# Helix Edits on a Minibinder for a SulP-Family Sulfate Permease

Target, a SulP-family sulfate permease from Pseudomonadota (possibly one domain of it): MISESAVAGFRKGGLSAERSEALALPHWNDEDWTQLFRFTTTRKIAAGDALIRRGEPDRTLYFVLQGGLEVITHSEDGLTMGRAALVGPGSALGELAFFDGGPRSASAWAVDDCQVAAMTPDLYSAFEHSAPSLARELLFALGRILAIRLRKSNKKFGV

Starting binder, an 86-residue minibinder: SILEKLIKKVEEIENAKSSEKFVNIYLRFREVRDEIRERIKKTKDEEEKKKLKKLLRKLFKIALKKKQEAANNDDEDDEAFLFVFV

Co-folded model of the target and the binder:
């Protein structure tokens, strides 16, 4: 079970994160967040290690609790870095594969020692069963993140 | 010392002019990050290692703050467009 201090850290990080990429659920109270995090498992990632590797079939959704990650896309040939983003506490990662079941579209590397909460599709289903209204709100918030990231991707590549 | 040199490099990123493009700040962040990580791997001094890990966390927070400052300008849609030579 995730600690109260880790939940507080996630929420505090969301207030200080770039508004366009934070997981925005401003009406959720402490209990709502606690309910979400009951359906996650905590993982620690050492600085320099990968949380997400491009091409892998993993559908796990991650909530960043502590530390920072660098998300790296590659050019079409996979030899050059196409786009990089910094993701800190209060945001989510891995939403694309979580939604569509496809292989990971980018890699995510820990900048410093990180802690994340991991939600598999099975854990999401359990969360949805337990708190269906919160689960719907979570999906909408993840959709917002996806839309923002898609618009930034389109702008940089002129499509 | 190596630690003192790395602290200075982090401070230089923190003190980057507000007019500097985030992509340039980001490239310097990556260089210093790699130097700190390499020192963490090599040092046998546990106290130095703890200080280096704290410095690395501070470096990330500085870079994230600089990213947020760039995003709050009228060119919010010009978030870091990074070129990495490979």
């Amino acid at each position: 079970m995730i600690s109260e201090s880790a939940v507080a850290g996630f929420r505090k990080g969301g207030l200080s994160a770039e508004r366009s990429e934070a997981l925005a659920l401003p009406h959720w109270n402490d209990e709502d967040w606690t309910q979400l995090f009951r359906f996650t498992t905590t993982r620690k990632i050492a600085a320099g290690d990968a949380l997400i590797r491009r091409g892998e079939p993993d559908r796990t959704l991650y909530f960043v609790l502590q530390g920072g990650l660098e998300v790296i896309t590659h050019s079409e040939d996979g030899l050059t870095m196409g786009r990089a983003a910094l993701v800190g506490p209060g945001s989510a990662l891995g939403e694309l594969a979580f939604f569509d079941g496809g292989p990971r579209s980018a890699s995510a590397w820990a900048v410093d020692d990180c802690q994340v909460a991991a939600m598999t599709p099975d854990l999401y289903s359990a969360f949805e069963h337990s708190a269906p209204s919160l689960a719907r709100e979570l999906l909408f918030a993840l959709g917002r993140i996806l839309a923002i990231r898609l618009r930034k991707s389109n702008k940089k590549f002129g499509v | 010392s190596i630690l003192e040199k790395l602290i200075k490099k982090v401070e230089e990123i923190e003190n980057a002019k507000s007019s500097e493009k985030f992509v340039n700040i980001y490239l310097r962040f990556r260089e210093v990050r790699d130097e700190i990580r390499e020192r963490i791997k090599k040092t046998k001094d546990e106290e130095e290692k703890k200080k280096l890990k704290k410095l690395l966390r501070k470096l990330f927070k500085i870079a994230l703050k600089k990213k947020q400052e760039a995003a709050n300008n009228d060119d919010e849609d010009d978030e870091a467009f990074l070129f990495v030579f490979v």

Every structure and every binding outcome here is computed; none is measured.

The modelled site is a strand surface on the target, including E70, A84 and L86, bordered by loops that carry V111, D112 and D113. Two binder helices cover most of it. From helix 2, Y26, R30 and R33 reach the target's E70, F29 packs on L86 and V111, and R37 hydrogen-bonds to the backbone of A110 and V111. From helix 3, K53 and R57 pair with the acidic D113 and D112, L56 and F60 pack around V111, and K67 hydrogen-bonds to the backbone of L86. Helix 4 adds L82, against A84.

Each mutant below is compared with the baseline, the best design so far.

## R30L, R37Q and K67M

Does the mutant combining R30L, R37Q and K67M show enhanced affinity over the baseline? No, diminished: predicted binding is far weaker, and the baseline stays. In helix 2, R30 forms a salt bridge with the target's E70 and packs on M81, while L30 only grazes E70. Leucine has no charge to offer an acidic partner, which probably hurts. Q37 keeps its hydrogen bonds to the backbone of A110 and V111 and also packs on A47. In helix 3, M67 packs on A85 and L86 but loses K67's hydrogen bond to the backbone of L86. The three edits come together, so their shares can't be separated.

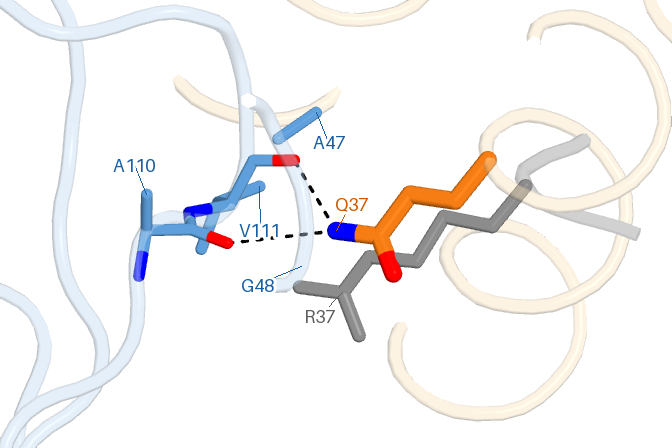
Close-up of R37Q, with the old side chain in gray, the new one in orange and the target's A47, G48, A110 and V111 in blue. These views use one predicted model apiece and draw its polar contacts as dashes; the description keeps to bonds found in a majority of the models.

## E79D and A80E

What's the binding verdict on E79D with A80E, where the last loop meets helix 4? Indifferent: no real change is predicted, and the baseline stays. E79 only brushes the target's R83, K152 and K156, whereas D79 packs on K156 and makes a backbone hydrogen bond to it. E80 lightly touches G82, R83, A84 and K156, where A80 grazes A84 alone. The contacts don't explain why these additions bring no predicted gain.

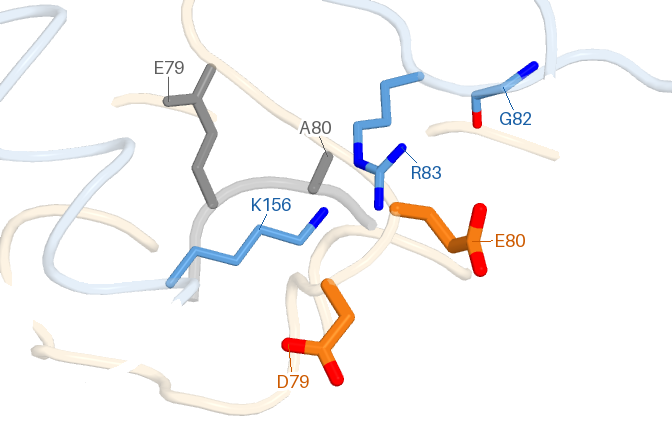
Close-up of E79D and A80E, with the old binder laid onto the new pose and the target's G82, R83 and K156 shown.

## K67Q, E79D and L82Q

If we introduce K67Q, E79D and L82Q together, should we expect the binder to improve? Yes, improvement is expected, and this mutant becomes the new baseline. In helix 3, Q67 keeps the hydrogen bond to the backbone of the target's L86 and now packs on L86 too. A plausible reason is that glutamine is polar but uncharged, so it can serve both contacts. The other two edits give up contacts: D79 has no steady partner, and Q82 in helix 4 loses L82's packing on A84 and merely grazes K156. The gain belongs to the set, as no single edit is isolated.

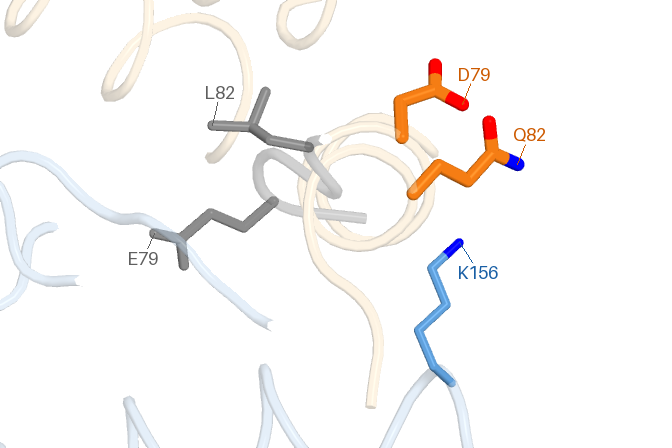
Close-up of L82Q and E79D, with the old binder laid onto the new pose and the target's K156 shown.

## A71G and N72Q

Is binding gained or reduced with A71G and N72Q, late in helix 3? Neither; it's predicted to be unchanged, and the baseline stays. A71 has no steady target contact, and G71 just grazes the target's R19. N72 also grazes R19, while the longer Q72 packs on it. Glutamine carries no charge to pair with that arginine, so the added contact may be worth little.

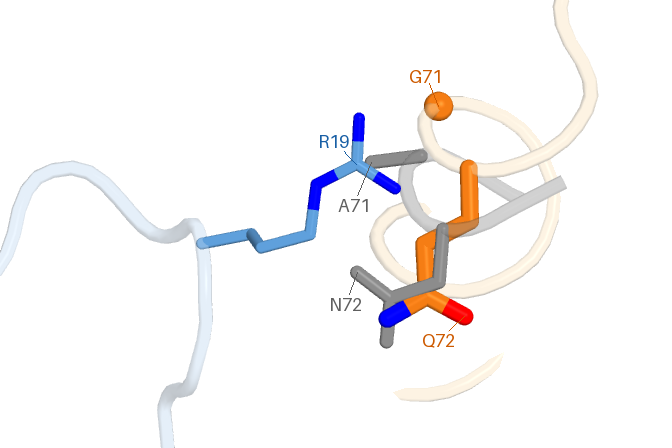
Close-up of N72Q and A71G, with the target's R19 shown.

## R37Q and F85Q

Please excuse the basic question, but what does pairing R37Q with F85Q do to affinity for the target? It raises it, according to the prediction, and the mutant becomes the new baseline. In helix 2, R37 packs on the target's V111 and hydrogen-bonds to the backbone of A110 and V111. Q37 keeps only the hydrogen bond to V111. In the loop near the chain's end, F85 barely meets M81, and Q85 barely meets L79 and T80. Fewer contacts don't account for a gain, though shedding a charge beside the nonpolar A110 and V111 may help. Which edit matters more is unknown.

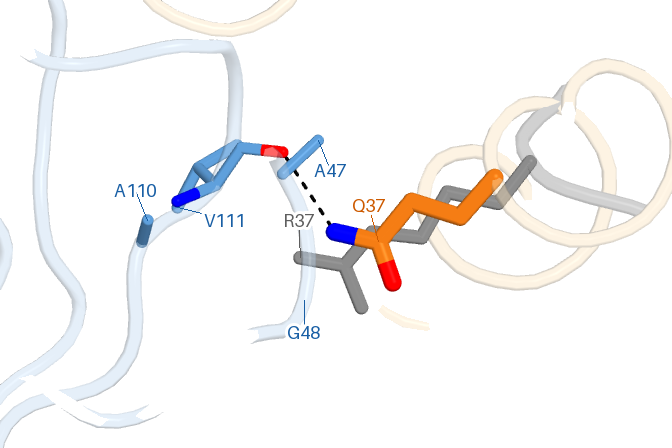
Close-up of R37Q, with the target's A47, G48, A110 and V111 shown.

## Q37H, L56V and A63K

What consequence does combining Q37H, L56V and A63K have for the binding of the binder to the target? Binding becomes much weaker in the prediction, so the baseline stays. In the baseline, Q37 hydrogen-bonds to the backbone of the target's V111, L56 in helix 3 packs on V111 and D112, and A63, also in helix 3, lies close to L86. The model doesn't settle on a trustworthy placement for this mutant, so the new side chains' contacts can't be read. One possible factor is A63K, which brings a charge near the nonpolar L86, but nothing here isolates it.

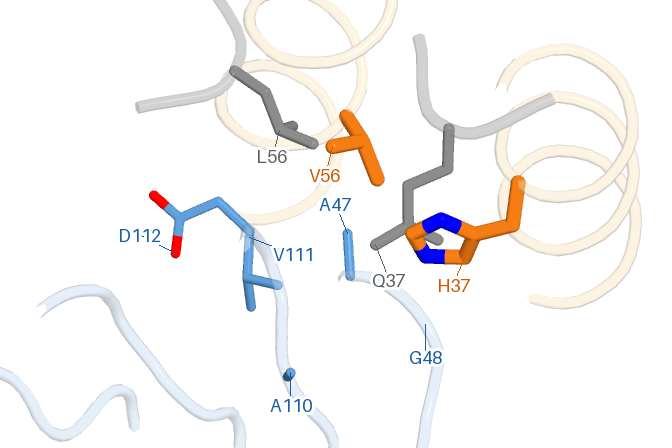
Close-up of Q37H and L56V, with the target's A47, G48, A110, V111 and D112 shown.

## L56F and E76D

Does the mutant with L56F and E76D show enhanced affinity over the baseline? No, diminished, and by a large predicted margin; the baseline stays. F56 still packs on the target's V111 and D112, just as L56 does. The losses are around it: F29 no longer packs on V111, K53 loses its salt bridge with D113, and R57 stops packing on Q66. Phenylalanine is bulkier than leucine, so it may crowd these neighbors. In the loop after helix 3, E76D gives up only a faint touch on K155.

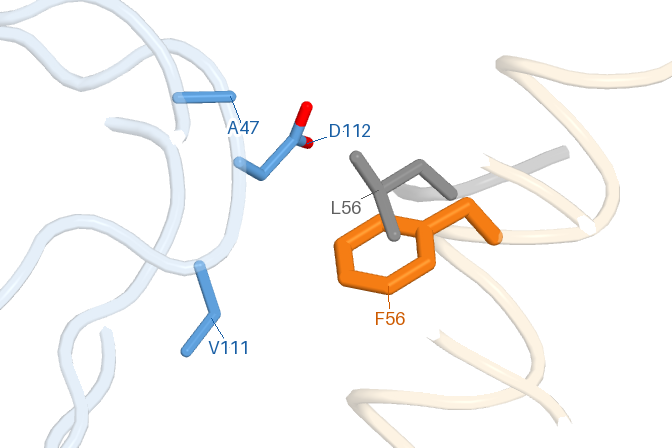
Close-up of L56F, with the target's A47, V111 and D112 shown.

## D79E, F81Y and F83L

What's the binding verdict on D79E, F81Y and F83L, at and just before helix 4? Indifferent: predicted binding is about the same, and the baseline stays. In the baseline, D79 forms a salt bridge with the target's R83 and F81 packs on that same residue. E79 instead grazes K156, and Y81 grazes A84. L83 brushes M81, G82 and R83, where F83 has no steady contact. Losing both R83 contacts at no predicted cost suggests they add little.

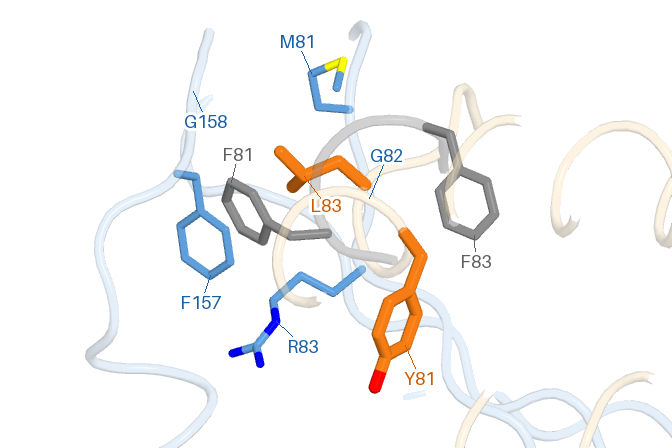
Close-up of F83L and F81Y, with the old binder laid onto the new pose and the target's M81, G82, R83, F157 and G158 shown.

## R33Y, F81L and V84L

If we introduce R33Y, F81L and V84L, should we expect the binder to improve? No, expect a steep decline; the baseline stays. R33, in helix 2, forms a salt bridge with the target's E70 and packs on V111. Y33 keeps the packing but loses the salt bridge, a likely cost because tyrosine is uncharged. In helix 4, L81 and L84 both lose their packing on R83. Elsewhere, Y26 no longer packs on L86, Q37 loses its hydrogen bond to V111's backbone, and K53 loses its salt bridge with D113. R30's new packing on E70 doesn't make up for this.

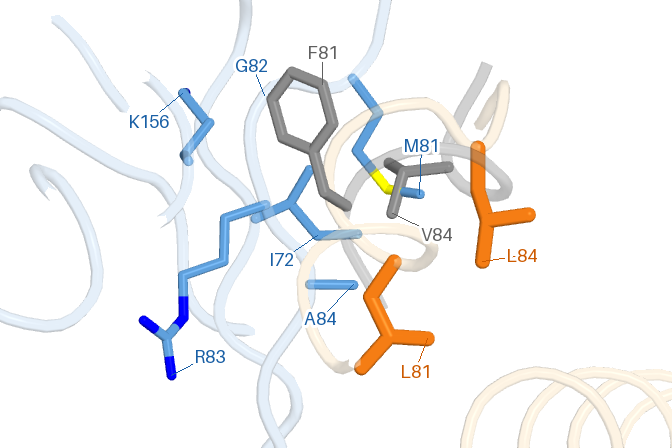
Close-up of V84L and F81L, with the target's I72, M81, G82, R83, A84 and K156 shown.

## R33Q, D79W and V84I

Is binding gained or reduced with R33Q, D79W and V84I? Reduced, and by a lot, in the prediction; the baseline stays. Q33 still packs on the target's V111 but, being uncharged, can't keep the salt bridge with E70, which probably matters. W79 swaps the salt bridge with R83 for packing on K152 and K156. I84 packs more widely than V84, on V71, T73, R83 and A84, yet the mutant still falls. The binder's D74 also loses its salt bridge with K155.

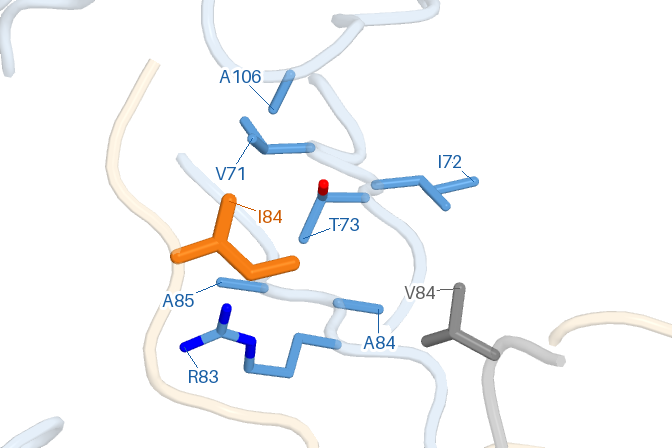
Close-up of V84I, with the old binder laid onto the new pose and the target's V71, I72, T73, R83, A84, A85 and A106 shown.

## R30K, Q67M and A80R

Please excuse the basic question, but what do R30K, Q67M and A80R do to affinity for the target? Together they reduce it in the prediction, and the baseline stays. K30 keeps the positive charge, yet it has no steady contact in place of R30's salt bridge with the target's E70. M67 still packs on L86 but loses the hydrogen bond to its backbone, as methionine's side chain is a poor hydrogen-bonding group. R80 only grazes the surface, much as A80 does. The blame can't be divided.

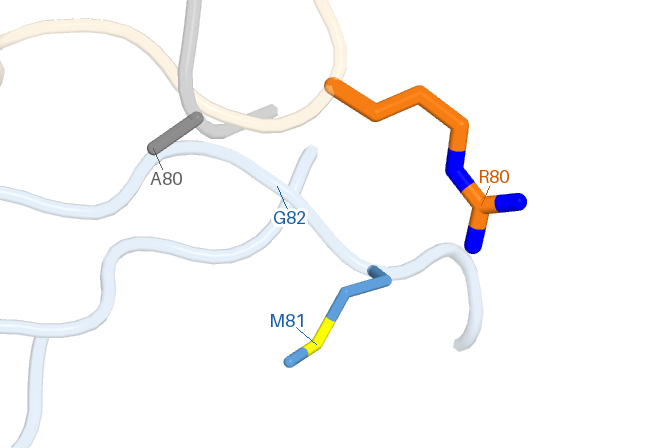
Close-up of A80R, with the old binder laid onto the new pose and the target's M81 and G82 shown.

## D79P, F81Y and F83K

What consequence does the set D79P, F81Y and F83K have for the binding of the binder to the target? None; predicted binding is about unchanged, and the baseline stays. P79 loses the salt bridge with the target's R83 and just grazes K156. Y81 still packs on R83, and K83 now packs on M81. The binder's V86, at the chain's end, gains contacts with I72 and T80. Gains and losses may offset each other, but the contacts can't prove it.

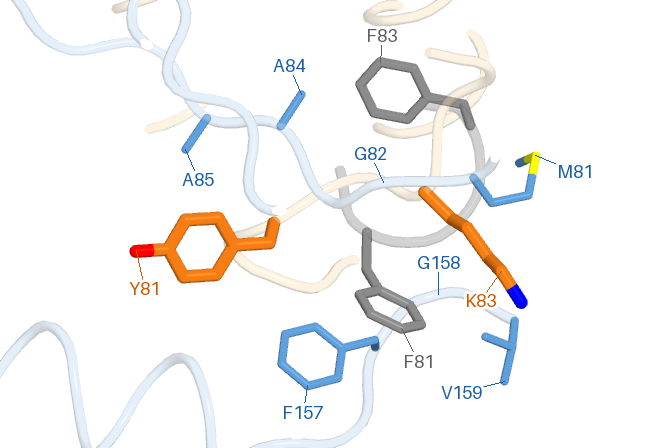
Close-up of F81Y and F83K, with the target's M81, G82, A84, A85, F157, G158 and V159 shown.

## Q68S and F81D

Does the mutant with Q68S and F81D show enhanced affinity over the baseline? No, comparable in the prediction, so the baseline stays. In helix 3, Q68 has no steady contact and S68 barely reaches the target's E18. In helix 4, F81 packs on R83, while D81 only skims R83 and K156. Opposite charges alone evidently don't guarantee a firm contact. The binder's modelled position also shifts, which makes finer comparison unsafe.

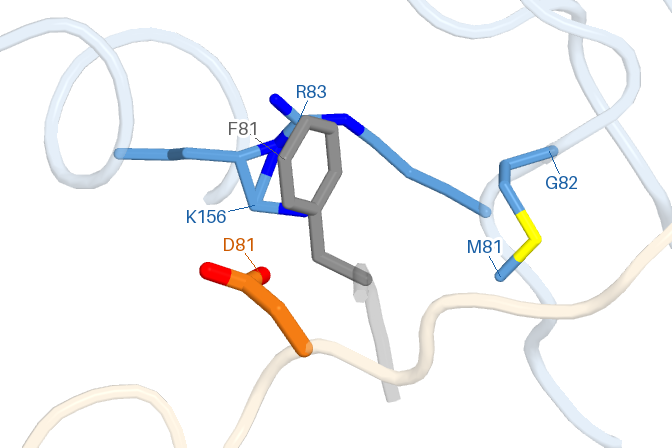
Close-up of F81D, with the target's M81, G82, R83 and K156 shown.

## F60L and D79F

What's the binding verdict on F60L with D79F? Indifferent: no real change is predicted, and the baseline stays. In the middle of helix 3, F60 packs on the target's G68, L86, G88 and V111; L60 packs on G67, G68 and V111. Leucine is also nonpolar, which may be why it is tolerated. F79 loses the salt bridge with R83. Nearby, L64 gains packing on G88 and E76 packs on K155, while R57 leaves Q66 and D74 loses its salt bridge with K155.

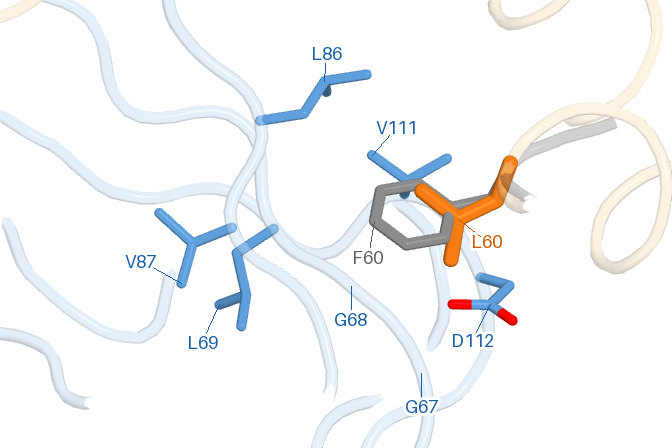
Close-up of F60L, with the target's G67, G68, L69, L86, V87, V111 and D112 shown.

## F29A, Q68M and F81R

If we introduce F29A, Q68M and F81R, should we expect the binder to improve? No, expect a decline; the baseline stays. F29, in helix 2, packs on the target's L86 and V111, and A29 has no steady contact. Alanine is probably too small to fill that space. M68 barely touches A17, and R81 still packs on R83, though both carry positive charge. New contacts from R30 to E70 and from V86 to I72 and T80 don't rescue the predicted result.

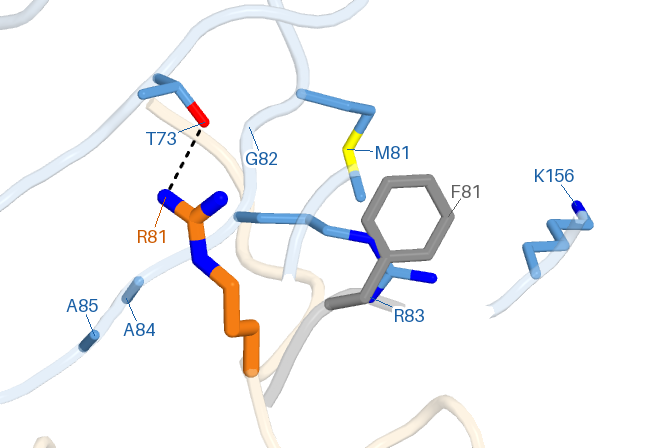
Close-up of F81R, with the target's T73, M81, G82, R83, A84, A85 and K156 shown.

## L56V and F81L

Is binding gained or reduced with L56V and F81L? Reduced, in the prediction, and the baseline stays. L56 packs on the target's V111 and D112, while V56 barely reaches them, plausibly because valine is shorter. L81 has no steady contact in place of F81's packing on R83. The pair isn't separated, so the share of each edit stays open.

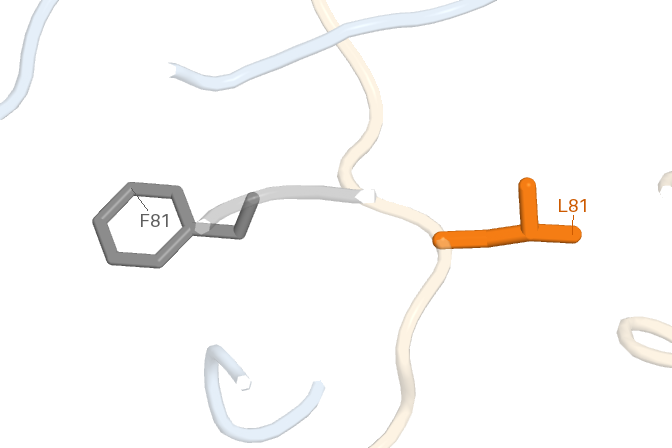
Close-up of F81L, with the old binder laid onto the new pose and no target residue close enough to be drawn.

## The best design and what this target wants

The best design carries R37Q, K67Q, E79D, L82Q and F85Q, and its predicted binding is far stronger than the start's.

Final binder: SILEKLIKKVEEIENAKSSEKFVNIYLRFREVRDEIQERIKKTKDEEEKKKLKKLLRKLFKIALKKQQEAANNDDEDDDAFQFVQV

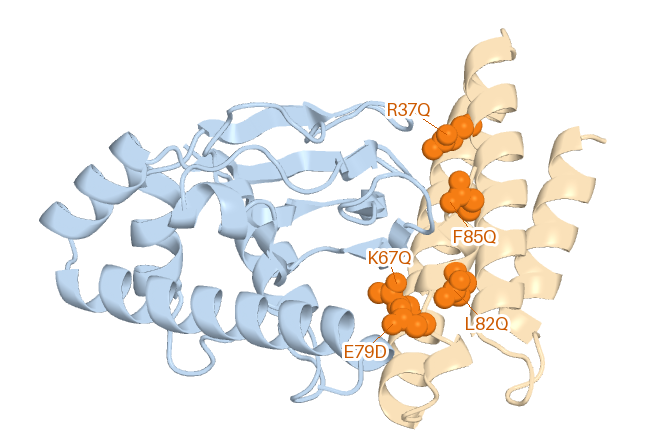
The whole final complex, with the target in pale blue, the binder in pale orange and the side chains that differ from the start as orange spheres.

The predictions favor a binder that holds the target's E70 from helix 2 and lines its V111 edge with nonpolar side chains. Arginine looks best at 30 and 33: every replacement tried there loses the salt bridge with E70 and sits in a weaker mutant, though always beside other edits. F29 appears to want its large ring, on the evidence of one combined mutant. At 37, glutamine belongs to an improved pair, but it also appears in a losing trio, so its own value is unsettled.

In helix 3, leucine is favored at 56, since valine and phenylalanine appear only in weaker mutants. Position 60 seems to accept leucine or phenylalanine. At 67, glutamine both hydrogen-bonds and packs at L86; methionine loses the hydrogen bond and appears only in weaker mutants. K53 and R57 pair with the acidic D113 and D112, and Y26 with E70; none of these was varied, so keeping them is the cautious choice.

The stretch from 79 to 83 looks more forgiving, since several swaps there leave predicted binding level. What to avoid is trading the charges facing E70 for neutral groups, or resizing L56, in the hope that extra contacts near R83 will compensate.